Biochemist: Which surface does this antibody Fv cover on its target, an anti-sigma factor antagonist from Lentzea?

The target is: MRMSEHVPDVPDSVTATEVDGVPVVRVTGEVDEHTVEPIRSALTAQFDRHSPAIVLDLCATTFFGSTGLSVLVESQQRAENQDVVFAVVAPQRAVLRPMAVTGVDRVVHVHQTLPDALAAVRIQLVS

The starting antibody is: VH: EVQLEESGPELVKPGASVKISCKASGYTFPLQYVNWLRQKPGQGLEWIGWVFDDITNYNEKFKDKATLTADTSSSIVYMHLSSLTSDDNAVYFCTRLPVDVDKAYWGEGTLLTVSS VL: DILMTQTPLSLPVSLGDQASISCRSSQSLLHSNGNDNLEWYLQKPGQSPTLLIYKASKQISGVPDRFSGSGSGTDFTLKISRVEAEDLGVYYCFQQSSNSGTFGAGTKLEVK

Structure prediction before any mutation:
């Protein structure tokens, strides 16, 4: 991973945690061709484990470029193929606007908050 | 204003292939989620598949018939149709389906006629 | 594949009547964020389809208020409160996921 030349207040990062038994991949900072591969790798690891649900939390994302959109589309497609509940959290314009202007929001649906996404995931898993 | 401009009508022989293009203009973002549909004379709409950059998905009916590609740098999406028969006679549409509060954008349609 | 069943296939009306068109899917179209991925289109003769309703109930800008969509999960309805001559044509419901897309067979709205 390339360190930013700036020493920003919040460096770019990808972390994988669990919240209430649900895997959560959290992204901080910019999402572009230089930063996307750790995100793809973290999501792939959850899919490879056959987790019944995965949450991608983009709340701390500050820029969301075309490579991020591609990751959303491919992840949603893989989730449907594996019967995995895939939920995305993104309240901010930096993520929502690129999704809207490209039409990606047609097939990738987002939640406003992590609690909303987790609640929705748990309901879907009981079914 | 966003526009989708399809290539012109095609008249081909059975067994031939054709490549239909769909050029997008007026977009502020280089990638677009594009669907392809067809409509045979007097019939309803059928979904062929979609393309987003190098990611595609196809209706199983069209897996061996259609190949979708995108040239993001030129904002052109292509549909290649192979092994054509008269069963492929139709108008083929490209479309960018809606964003949250905005318009769906449709090409004018490409008439394909496969003649014996 | 998700099957979309429209009823009726033909709907003769008098102008000014209310019209109601049903669409039923073989699987739930409800996403975890509460949206149904269901759309309604109108195609007039010789024209490309135009989108009326998306996410089951949301009107596209410029669509008259007399069009309304309702339903969730597997059962969806398009209503036209007072049919006008410009509303005549074939109505399609459509679902799309990242892995599939299916049109209903269409409902022809026509004058009695």

Structural biologist: A mostly helical one. The heavy chain covers a hydrophobic patch around target L69, V73 and V104, while the light chain meets the more polar E80, R106, H109 and H111. These structures and all the outcomes are predictions, with no measurements behind them. Numbering is sequential along each chain, and antibody residues are labelled heavy or light.

Biochemist: What does the first trial, heavy Y33L, do?

Structural biologist: The CDR-H1 tyrosine lies against target G103 and V107 and makes a backbone-to-backbone hydrogen bond with T102. With leucine, computed binding goes up, making this the current lead. Those contacts persist and heavy W50 reaches target V107, although the light chain loses some contacts. A smaller hydrophobic side chain may let its neighbours settle closer.

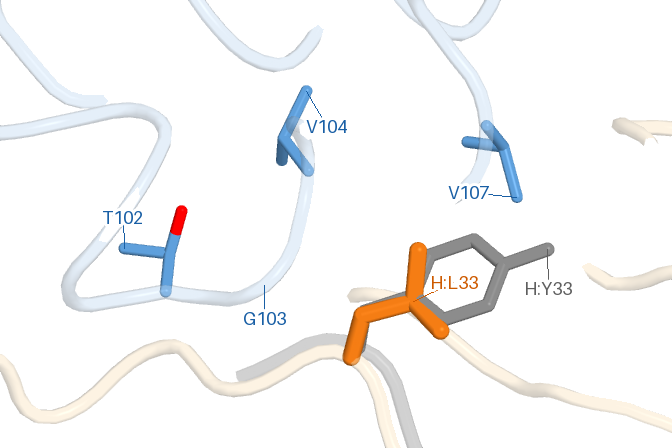
Heavy Y33L, with the old side chain gray, the new one orange, and target T102, G103, V104 and V107 blue. Each close-up shows one of several predicted models, with close polar atoms joined by dashes; the text goes by what most predictions agree on, which may be fewer bonds.

Biochemist: And heavy I55L with light S97Y?

Structural biologist: The isoleucine rests on target S70, V73 and E74; the serine grazes E80 and V107. The pair ranks level with the current lead and is not kept. Leucine covers the same residues, and the tyrosine's backbone bonds to target H109, perhaps offsetting a lost bond between light N99 and target E80.

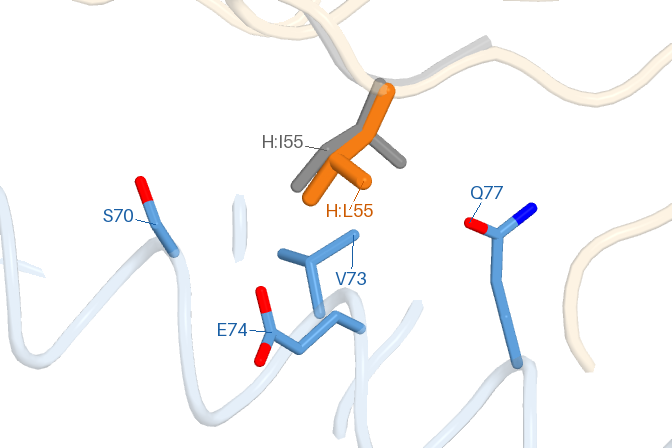
Heavy I55L beside target S70, V73, E74 and Q77.

Biochemist: What about heavy V99S, in CDR-H3?

Structural biologist: The valine only brushes target R106. The predicted effect is positive, so serine joins the current lead. It hydrogen-bonds to the backbone of target A100, and the backbones of heavy P98 and D100 bond to target R106 and D105, while other bonds drop out. A small hydroxyl group probably suits this polar edge better.

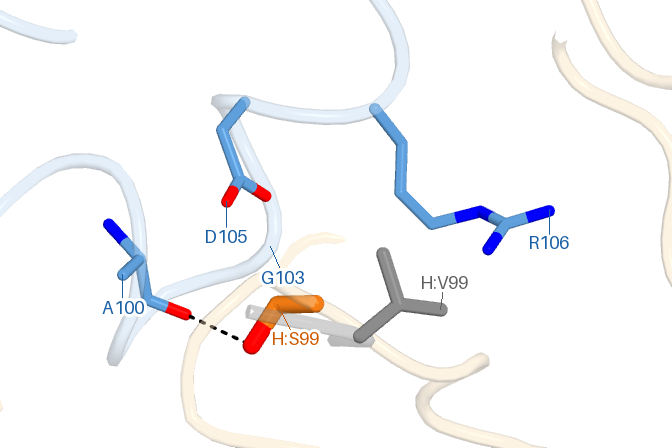
Heavy V99S near target A100, G103, D105 and R106.

Biochemist: How does heavy D100E fare next door?

Structural biologist: The aspartate bonds through its backbone to target D105, with their negative charges close together. Computed binding is essentially unchanged, so aspartate stays. Glutamate keeps the bond and avoids the close charge pairing, which suggests that repulsion costs little.

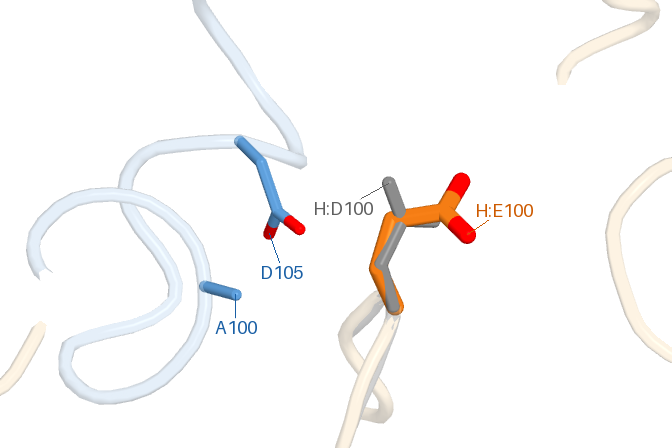
Heavy D100E with target A100 and D105.

Biochemist: What happens with heavy L31Y?

Structural biologist: The leucine makes only glancing contact with target S66, S70 and T102. The predicted effect is neutral, and the current lead stands. Tyrosine leans on target S66, probably too small a contact to matter.

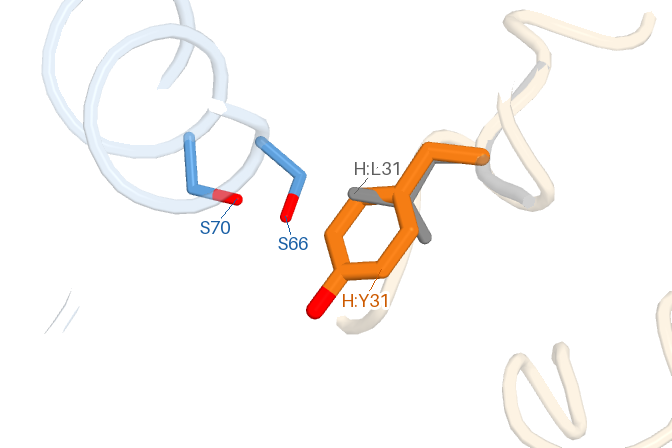
Heavy L31Y beside target S66 and S70.

Biochemist: And heavy W50Q together with light S32M?

Structural biologist: The tryptophan covers target V73 and V107, while the serine skims H111, A120 and Q124. This trial ranks about the same and is set aside. Glutamine hardly reaches target V107, whereas methionine nestles against V85, A87, A120 and V121. Lost and gained hydrophobic packing may cancel, but neither substitution is tested alone.

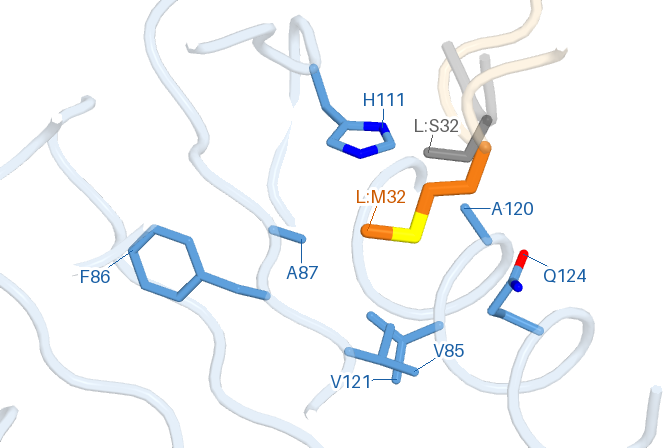
Light S32M among target V85, A87, H111, A120, V121 and Q124.

Biochemist: What comes of heavy N57S with heavy P98D?

Structural biologist: The asparagine just reaches target Q77, and the proline's backbone bonds to R106. Together the substitutions are expected to help, and both enter the current lead. Serine still only grazes target Q77, while aspartate lies against V101. Heavy S99 now bonds backbone to backbone with target A100 and also bonds to D105, and heavy D100 gains a salt bridge with target R97. Some earlier contacts go. Removing proline may let CDR-H3 rearrange, though the credit belongs to the pair.

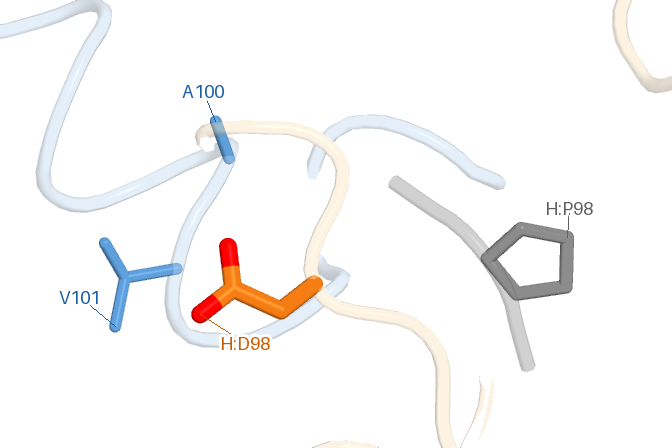
Heavy P98D near target A100 and V101, with the old binder laid onto the new pose.

Biochemist: How about heavy L31F?

Structural biologist: The leucine now rests on target S66. Computed binding holds steady, so leucine remains. The ring touches that same serine and finds no additional partner.

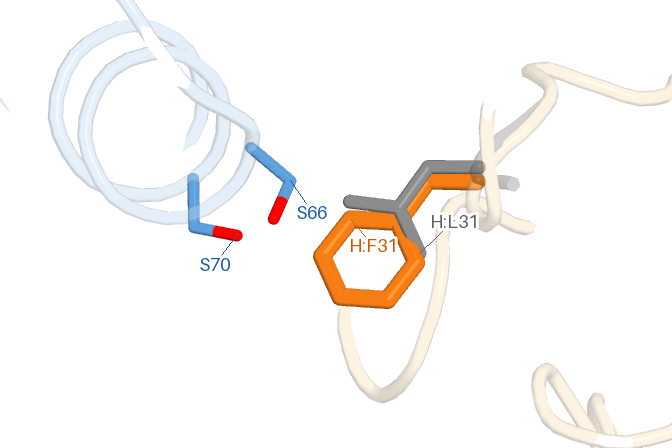
Heavy L31F with target S66 and S70.

Biochemist: What does light S32Y do in CDR-L1?

Structural biologist: Here the serine hydrogen-bonds to target H111 and touches Q124. The substitution is expected to make little difference and is dropped. Tyrosine lies against target V85, F86 and Q124 and bonds to the F86 backbone, apparently an even trade for the H111 bond.

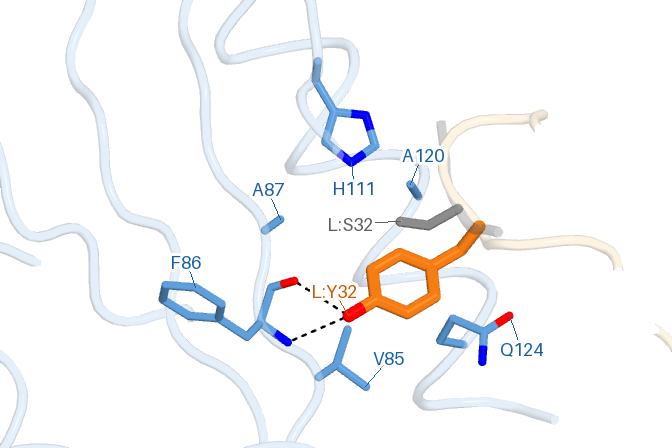
Light S32Y among target V85, F86, H111 and Q124.

Biochemist: And heavy L31I?

Structural biologist: Leucine's partner is still target S66. The variant ranks alongside the current lead without replacing it. Isoleucine makes the same contact, so the branching of this side chain seems unimportant.

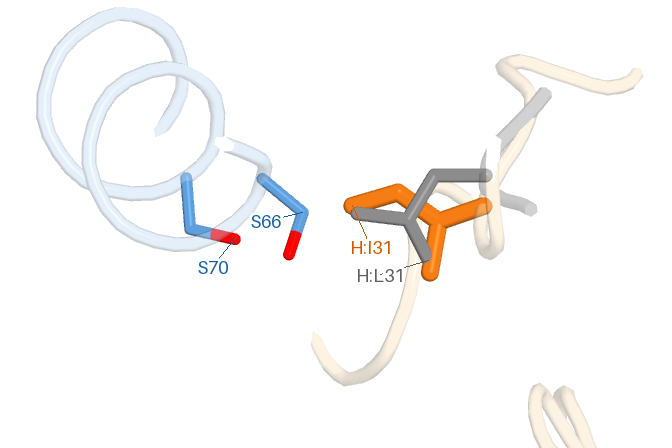
Heavy L31I next to target S66 and S70.

Biochemist: What is the effect of heavy L33M?

Structural biologist: The leucine sits on target G103 and V107, with its backbone bonded to T102. Computed binding stays about level, and leucine is retained. Methionine preserves all this and also reaches target V73; its greater flexibility may offset the extra packing.

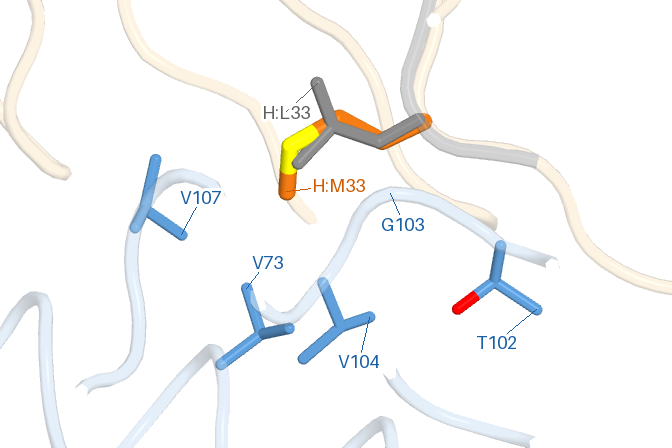
Heavy L33M among target V73, T102, G103, V104 and V107.

Biochemist: How does heavy L31H compare?

Structural biologist: Again the leucine contacts target S66. The predicted effect is neutral, leaving the current lead in place. Histidine touches target S66 too, while heavy F29 loses target L69 and light Q96 loses its bond to target R106. The contacts do not explain why those losses are tolerated.

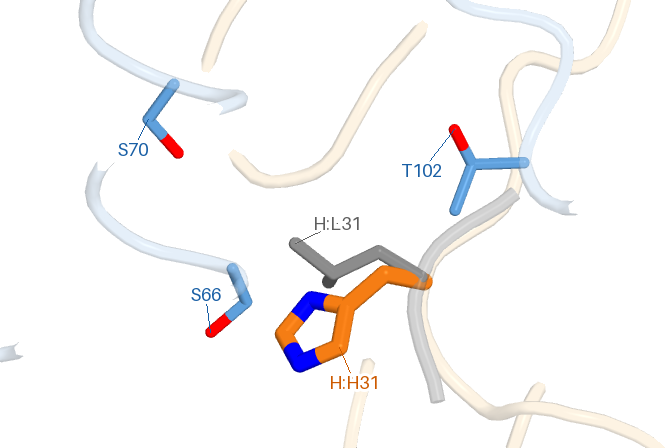
Heavy L31H near target S66, S70 and T102.

Biochemist: What about light N33T?

Structural biologist: The asparagine bonds to the backbone of target V110 and lies against H111. The ranking hardly moves, so asparagine stays. Threonine gives up the bond but fits against target H109, V110 and H111, which plausibly compensates.

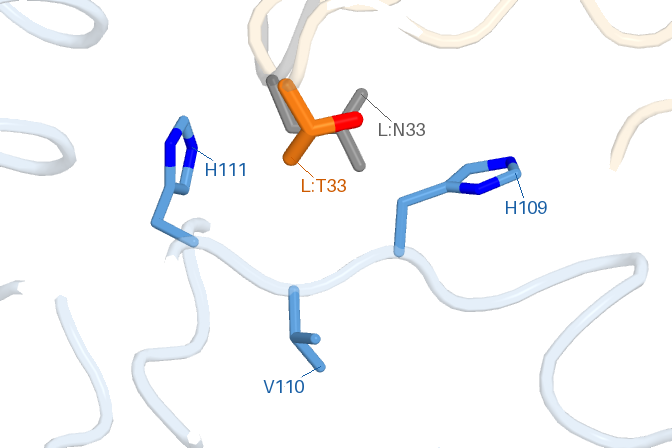
Light N33T beside target H109, V110 and H111.

Biochemist: And heavy D100E combined with light S98A?

Structural biologist: The aspartate pairs with target R97 and touches V101. The serine contacts target Q76 and Q77 and bonds to E80 through both backbone and hydroxyl. Computed binding is much the same, and neither substitution is kept. Glutamate switches the salt bridge to target R93, and alanine loses only the hydroxyl's bond. Either arginine may serve, and that bond may be dispensable, though opposing effects could be hidden.

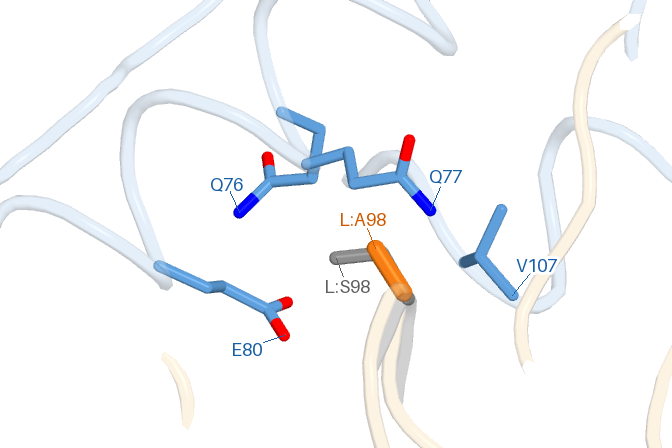
Light S98A with target Q76, Q77, E80 and V107.

Biochemist: Which design ranks highest overall?

Structural biologist: The one carrying heavy Y33L, N57S, P98D and V99S, whose predicted binding ranks far above the start.

Its sequence is: VH: EVQLEESGPELVKPGASVKISCKASGYTFPLQLVNWLRQKPGQGLEWIGWVFDDITSYNEKFKDKATLTADTSSSIVYMHLSSLTSDDNAVYFCTRLDSDVDKAYWGEGTLLTVSS VL: DILMTQTPLSLPVSLGDQASISCRSSQSLLHSNGNDNLEWYLQKPGQSPTLLIYKASKQISGVPDRFSGSGSGTDFTLKISRVEAEDLGVYYCFQQSSNSGTFGAGTKLEVK

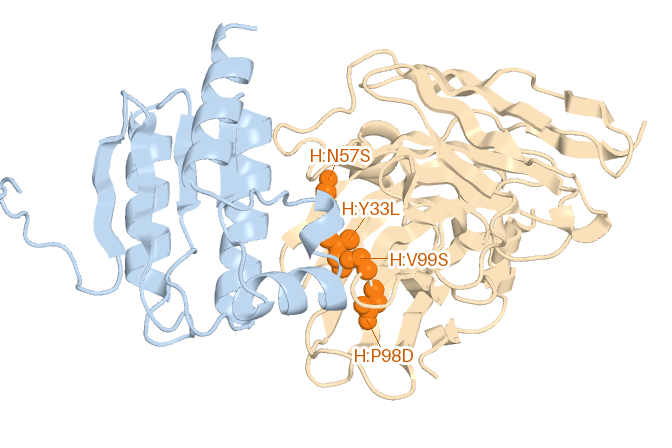
The whole final complex, target pale blue and binder pale orange, with side chains that differ from the start as orange spheres.

Biochemist: So what does this target want from a binder?

Structural biologist: The predictions favor a hydrophobic centre with polar edges. At heavy 33, over target G103 and V107, they prefer leucine or methionine to tyrosine. In CDR-H3 they favor a small polar residue at heavy 99, facing target A100 and D105, and aspartate at heavy 98, at least alongside serine at heavy 57. An acidic residue at heavy 100 can then reach a target arginine.

The modelled interface also rests on hydrophobic heavy F29, W50, F52 and I55 around target L69 and V73. Light E39, Y41 and Q96 offer charge and hydrogen bonds to target R106, light S97, S98 and N99 bond to target E80, and CDR-L1 meets target H109 and H111.

No trial ranks clearly lower, so the things to avoid are mainly the replaced residues: tyrosine at heavy 33, valine at heavy 99 and possibly proline at heavy 98. Extra bulk at heavy 31 or light 32 brings no predicted gain, even where it adds contacts.